Client: The target is an ImmA/IrrE family metallo-endopeptidase from Sporolactobacillus: MSSRIDQIVAAHIKRFKTNDPFKIAAANNIMVKFWTFSNNEVFGIYRYERRNRFVFINRNLPISQQIFTCGHEVFHALYHTRMNTLFLSKNTLYPVGRFEREASEYSTKLLLYGISKNSDMTKESVCKEYGIPYEMQQYM

The starting nanobody, numbered sequentially along its chain, is: QVQLQESGGGLVQAGGSLRLSCAVSGITVSDAIMYWYRQAPGKQRELVAIIAFDGDTDYADSAKGRFTISRDNTKNTVYLQMDNLKPEDTAVYYCNALLNGRQYWGQGTQVTVSS

Computed backbone of the complex, before any changes:
């Protein structure tokens, strides 16, 4: 039943003792910076420069979305290390490739790890609370 | 158990200065990402400043050059020094702590800048 991403999330929780992506970034020497982007649809970017891994998060996002974006970009830093990536709002016209889907799946499962599923809470309300994009409900 | 208490707000003349304090209990401020937000009547809450657990800071464009976020780990307190205040800085100012995926908010302190 476990996917590749499920196995990675479980391993990270065990290794780093947290589901907080900012703490996971710090533990892996990933530089997290807050940034203003001219295009407000940009959630964040990942850049690999001169052997350093940089995650830039749009400071104007609600904090819950900053957390989600951090998890998304940390996955790029760890598993797509040499790729420079751009994380955009779901309302863009650009197609979402496999690497972006993996990063979002990781962040979704990381943030929800160990959270008791309550029949009184809809998947939509959970996504809103945790800053998770609507289409990620499929990984819940 | 986690409590954030803002203080230091008040009425000040344009061009003046004010220092806000956020006293924190229940968590250690150096473990968290600490934020200052503000909200004017009828407007959305907006970011003012950030201090990360490594001490790195960041500011909204409206605050750069005038406001300084800092912390005192021995007092478990975060500060916002506000200089050259303008009437548009009038708002309720809120402290927020982000730790282990959870947000904690203070009740806010009113800052009013008269011309």
């Amino acid at each position: 039943m476990s996917s590749r991403i499920d196995q990675i999330v479980a391993a990270h929780i065990k290794r780093f003792k947290t589901n907080d992506p900012f703490k996971i970034a710090a533990a892996n020497n990933i530089m997290v910076k807050f940034w203003t982007f001219s295009n407000n649809e940009v959630f964040g970017i990942y850049r690999y420069e001169r052997r350093n891994r940089f995650v830039f998060i749009n400071r104007n996002l609600p904090i819950s979305q900053q957390i989600f974006t951090c998890g998304h970009e940390v996955f790029h830093a760890l598993y797509h290390t040499r790729m420079n990536t751009l994380f955009l709002s779901k309302n863009t016209l650009y197609p979402v490739g496999r690497f972006e889907r993996e990063a979002s799946e990781y962040s979704t499962k990381l943030l929800l790890y160990g959270i008791s599923k309550n029949s009184d809470m809809t998947k939509e309300s959970v996504c809103k609370e945790y800053g998770i994009p609507y289409e990620m409900q499929q990984y819940m | 158990q986690v409590q954030l208490q803002e203080s230091g707000g008040g009425l000040v003349q344009a061009g003046g200065s004010l220092r806000l304090s956020c006293a924190v209990s229940g968590i250690t401020v150096s473990d968290a990402i600490m934020y200052w937000y503000r909200q004017a009547p009828g407007k959305q809450r907006e970011l003012v400043a950030i201090i990360a657990f490594d001490g790195d800071t960041d500011y909204a464009d409206s605050a750069k050059g005038r406001f300084t976020i800092s912390r005192d780990n021995t007092k478990n307190t975060v500060y916002l020094q506000m200089d050259n205040l303008k009437p548009e800085d009038t708002a309720v100012y809120y402290c927020n702590a982000l730790l282990n995926g959870r947000q904690y908010w203070g009740q806010g302190t009113q800052v009013t800048v008269s011309s």

Consultant: All structures and binding outcomes here are computed predictions, not assay measurements.

Client: What does Y59D do in the binder's CDR2?

Consultant: Y59 only grazes the target's R59. With aspartate, the modelled interface deteriorates and no reliable pose emerges. So faint a contact doesn't explain this, though the ring may support the binder's own structure.

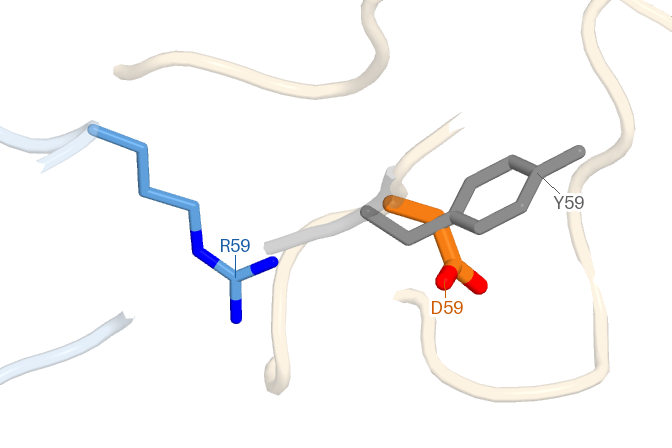
Y59D near target R59, with the old side chain gray, the new one orange and target residues blue. In every panel, a dashed line is a polar contact in that particular model; the text counts only contacts that most of the models share.

Client: What about Y35R/L99I?

Consultant: Y35 in CDR1 rests against target I63 and hydrogen-bonds to Q66, while L99 in CDR3 skims target D20 and K23. This variant is predicted to bind far worse, without a convincing pose. A charge beside hydrophobic I63 may be costly, but the swaps can't be judged separately.

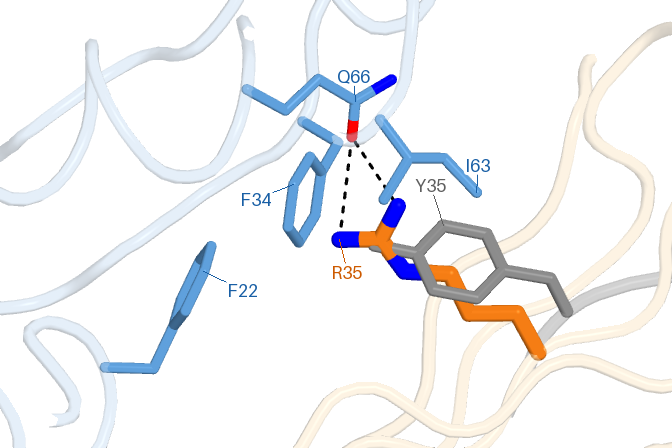
Y35R with target F22, F34, I63 and Q66.

Client: And T28S/Y59F?

Consultant: T28 in CDR1 makes no lasting target contact, and Y59 just brushes target R59. The modelled interface improves, so this becomes the parent sequence. S28 still has no steady partner, while F59 hydrogen-bonds to R59 through its backbone. Keeping the ring without its hydroxyl may settle that backbone, although neither swap can take sole credit.

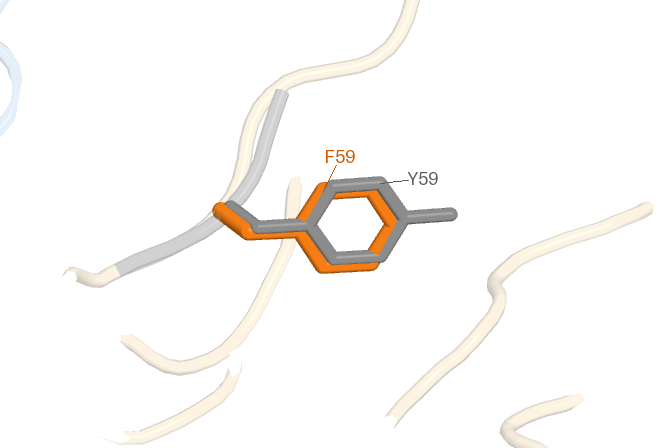
Y59F, with no target residue near enough to draw.

Client: How does L98H fare?

Consultant: L98 in CDR3 nestles against target F22, I63 and I67. Histidine is predicted to bind worse, and its pose is uncertain. A polar ring probably suits this hydrophobic patch less well than leucine.

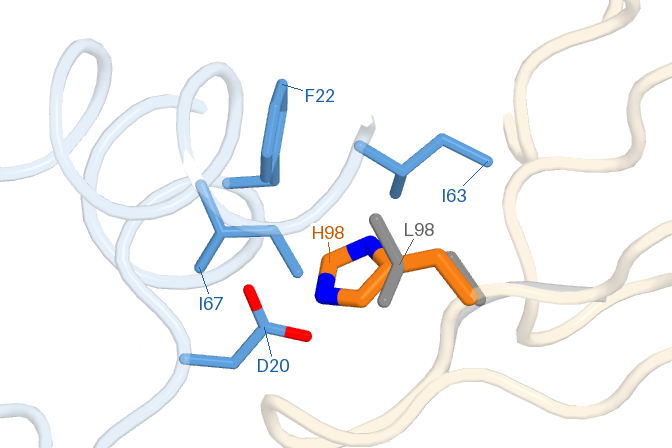
L98H with target D20, F22, I63 and I67.

Client: What happens with Y35W/N100Y?

Consultant: Y35 meets target I63 and Q66, and the backbone of N100 in CDR3 hydrogen-bonds to target D20. The modelled interface deteriorates sharply, leaving no trustworthy pose. Tryptophan lacks tyrosine's hydroxyl and both replacements add bulk, so either could be responsible.

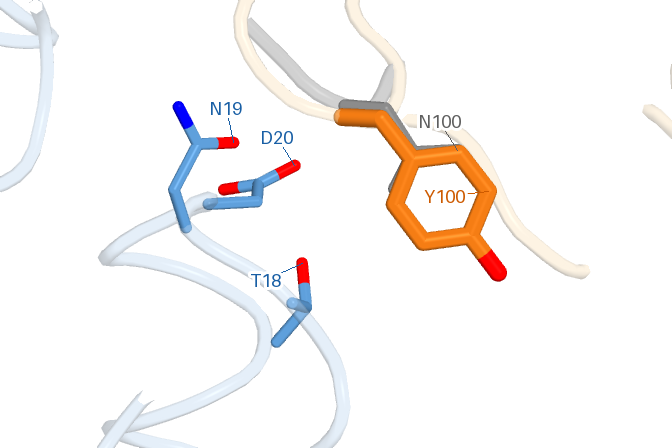
N100Y with target T18, N19 and D20.

Client: What about D58S?

Consultant: D58 in CDR2 lies against target F34 and R59, forming a salt bridge with the arginine. The variant is predicted to bind far better and becomes the parent sequence. S58 hydrogen-bonds to R59 and to the backbone of F34, and the binder's I33 gains contact with F34. A small, neutral hydroxyl seems to fit this strand better than a carboxylate, even at the price of a salt bridge.

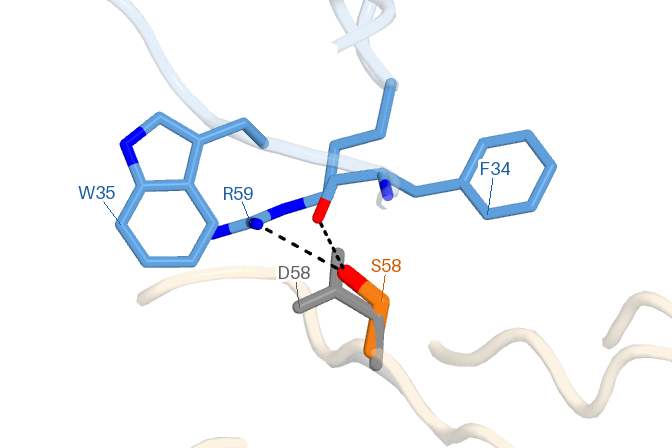
D58S with target F34, W35 and R59.

Client: And I50K/F59W?

Consultant: Both are in CDR2, where I50 leans on target F34 and the backbone of F59 bonds to target R59. Predicted binding is much worse, with no dependable pose. Lysine may bring unwelcome charge to an aromatic contact, or tryptophan may be too large.

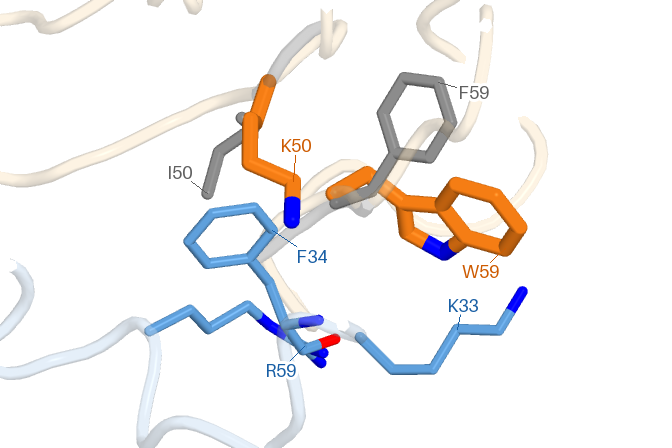
I50K/F59W laid onto the parent's pose, with target K33, F34 and R59.

Client: What does D31E do?

Consultant: D31 in CDR1 hydrogen-bonds through its backbone to target K23. The modelled interface is essentially unchanged, and the parent sequence stays. E31 makes the same bond, which presumably doesn't depend on side-chain length.

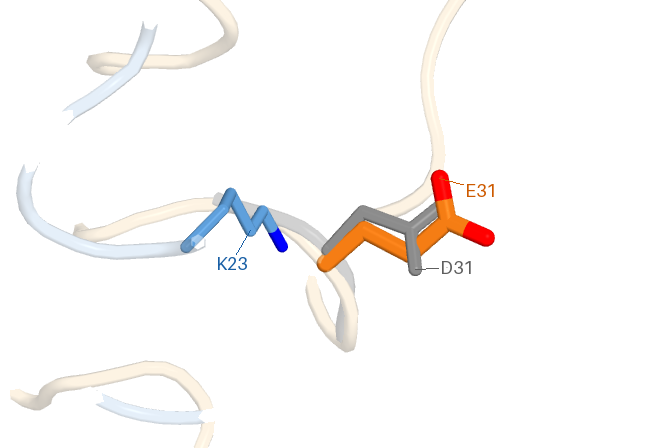
D31E with target K23.

Client: How about L98F?

Consultant: In the current parent, L98 sits against target I63 and I67. Phenylalanine is predicted to bind far worse, and no clear pose is found. Taken with histidine, this suggests that shape matters as well as hydrophobicity, since a rigid ring may not fit where a branched chain does.

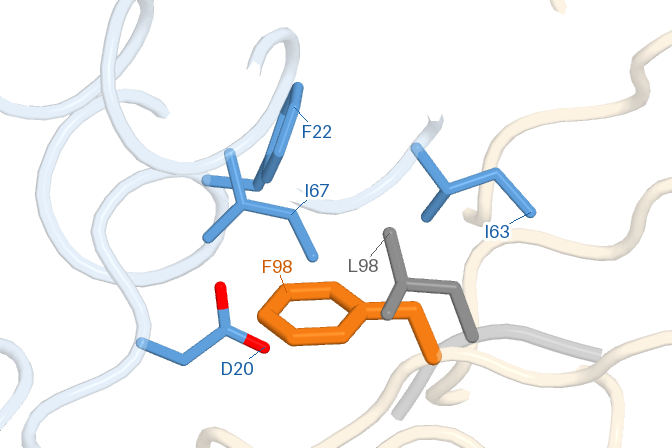
L98F with target D20, F22, I63 and I67.

Client: And G101I?

Consultant: G101 in CDR3 makes only glancing contact with target D20 and I67. Here the modelled interface improves, and the swap joins the parent sequence. I101 packs against target N19, D20, I67 and Y130. It probably fills space that glycine leaves empty, extending the hydrophobic contact around I67.

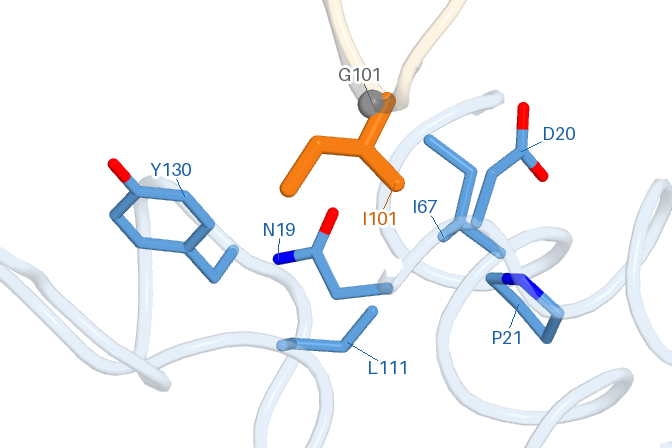
G101I with target N19, D20, P21, I67, L111 and Y130.

Client: What comes of N96S?

Consultant: N96 in CDR3 touches target I63. Predicted binding is about the same, so asparagine stays. The shorter serine hardly reaches I63, suggesting that this contact contributes little.

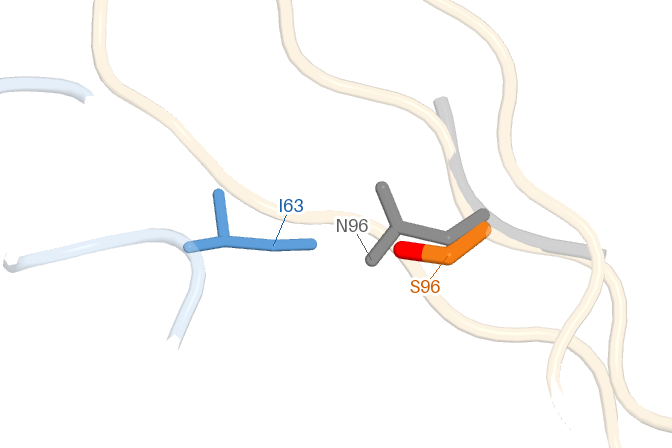
N96S with target I63.

Client: What about Y35K?

Consultant: Y35 packs against target I63 and hydrogen-bonds to Q66. With lysine the modelled interface deteriorates. K35 keeps a bond to Q66 but loses the I63 packing, and a new contact between the binder's W105 and I63 doesn't compensate. The hydrogen bond alone appears insufficient, and tyrosine's ring probably matters too.

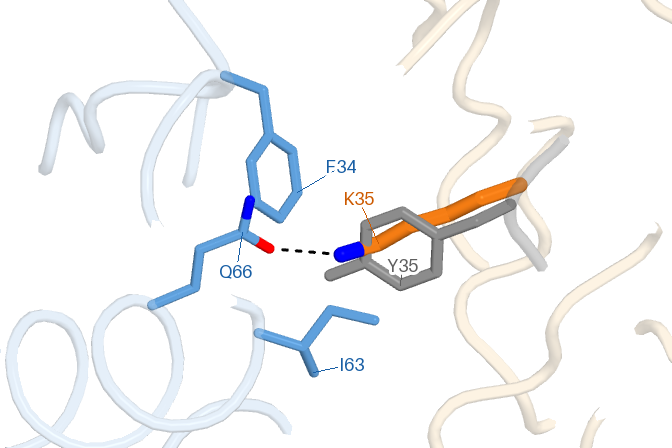
Y35K with target F34, I63 and Q66.

Client: How does D31W fare?

Consultant: D31 engages target K23 through its backbone. The variant is predicted to bind much like the parent and isn't kept. W31 retains that bond and lies against K23, while the binder's S58 adds packing on target F34. Extra contacts evidently need not help.

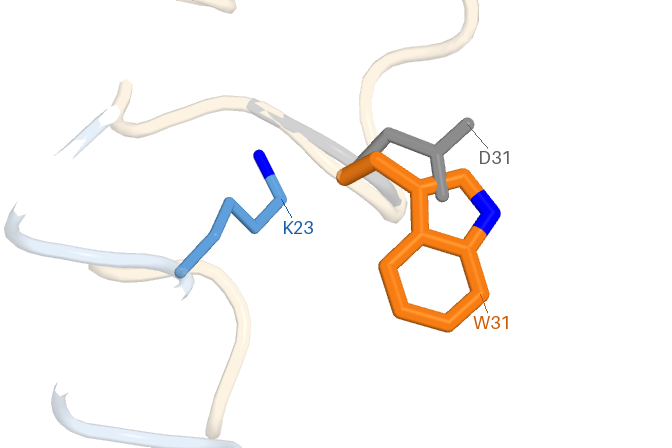
D31W with target K23.

Client: And F53Q?

Consultant: F53 in CDR2 covers target F22, K23 and A26. The modelled interface holds roughly level, and phenylalanine remains. Q53 only skims F22, and target K23 loses its bond to the binder's D31 while gaining one to N100. That exchange may offset the lost packing, or the ring may simply be dispensable.

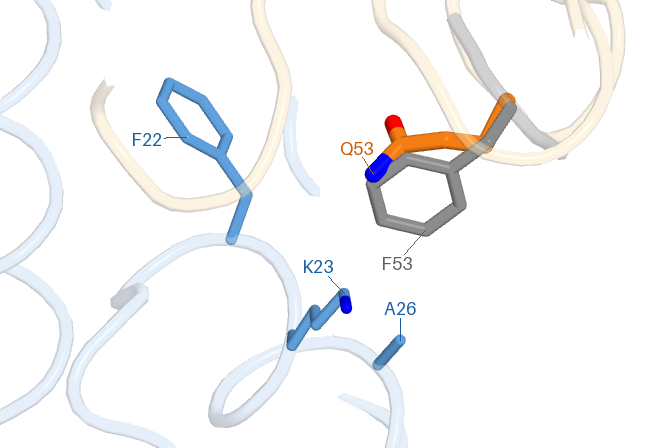
F53Q with target F22, K23 and A26.

Client: What does D31E do now that the parent carries I101?

Consultant: D31 still has its backbone bond to target K23. Again predicted binding hardly moves, and the swap is left out. Glutamate preserves the bond, as tryptophan does, which fits a position that works through its main chain.

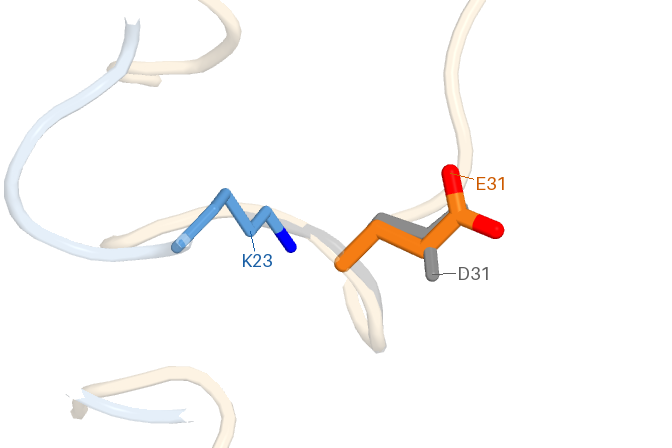
D31E with target K23.

Client: What about N100M?

Consultant: The backbone of N100 bonds to target D20. There is no real change in the modelled interface, so the parent sequence stands. M100 keeps the bond and adds contact with target K23, but here too the backbone seems to be what counts.

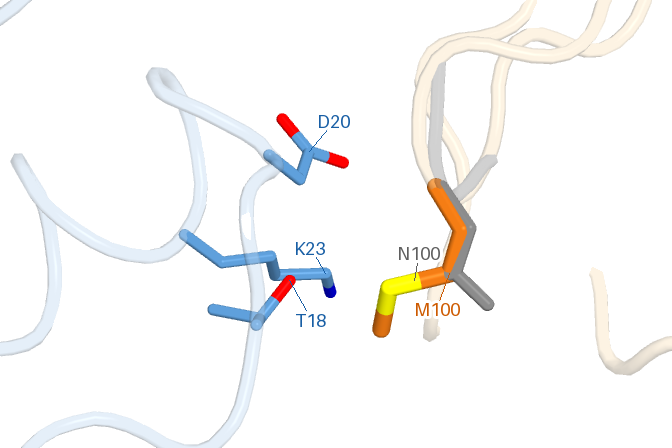
N100M with target T18, D20 and K23.

Client: And I33G/L98K?

Consultant: I33 in CDR1 touches target F22 and F34, and L98 touches target F22, I63 and I67. The pair is predicted to bind far worse, with no credible pose. Glycine removes a hydrophobic side chain and lysine puts charge on a nonpolar patch. Either could do harm, and their shares are unknown.

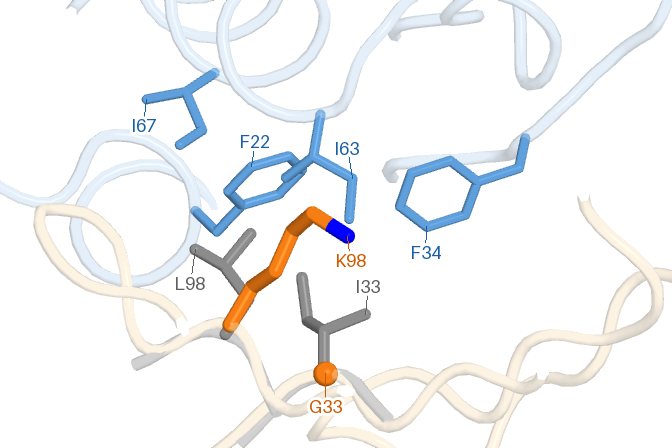
I33G/L98K laid onto the parent's pose, with target F22, F34, I63 and I67.

Client: What happens with D56E?

Consultant: D56 in CDR2 forms a salt bridge with target K33. Predicted binding stays about level, and aspartate is retained. E56 keeps the bridge and also packs against K33, whose flexible side chain can probably accommodate either acid.

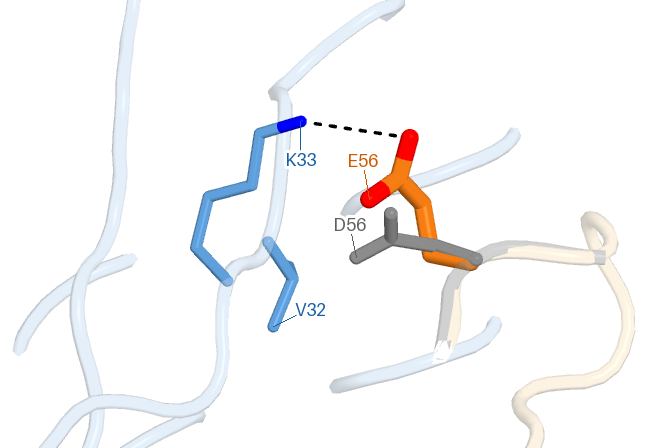
D56E with target V32 and K33.

Client: Which design comes out best overall?

Consultant: The one carrying T28S/D58S/Y59F/G101I, which has a confidently modelled interface and is predicted to bind far better than the start: QVQLQESGGGLVQAGGSLRLSCAVSGISVSDAIMYWYRQAPGKQRELVAIIAFDGDTSFADSAKGRFTISRDNTKNTVYLQMDNLKPEDTAVYYCNALLNIRQYWGQGTQVTVSS

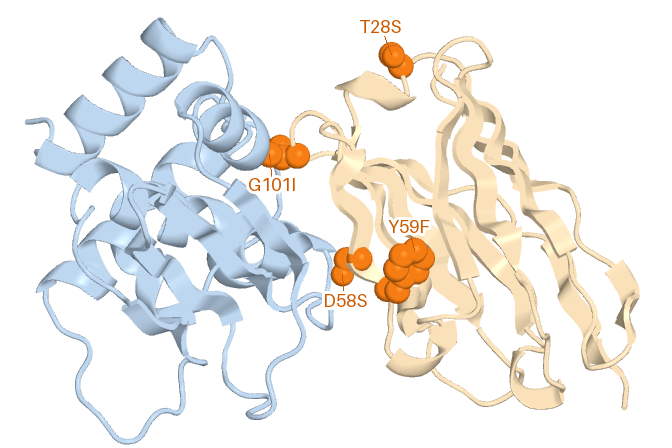
The final complex, with the target pale blue, the binder pale orange and side chains that differ from the start as orange spheres.

Client: So what does this target want from a binder?

Consultant: The predictions favor well-fitted hydrophobic side chains over the target's F22, I63 and I67. On the binder, that means leucine at 98, isoleucine at 101 reaching toward target Y130, and tyrosine at 35, which both covers I63 and bonds to Q66. Around target F34 and R59, they favor a small hydroxyl at binder position 58, flanked by I33, I50 and F59, though those neighbors' separate contributions are unresolved. Either acid at binder position 56 pairs with target K33.

Binder positions 31 and 100 bond through their backbones and tolerate the single swaps tried, as do 53 and 96, all without predicted gain. The predictions argue against rings at 98, lysine at 35, aspartate at 59 and, more tentatively, any new charge against the target's hydrophobic surfaces.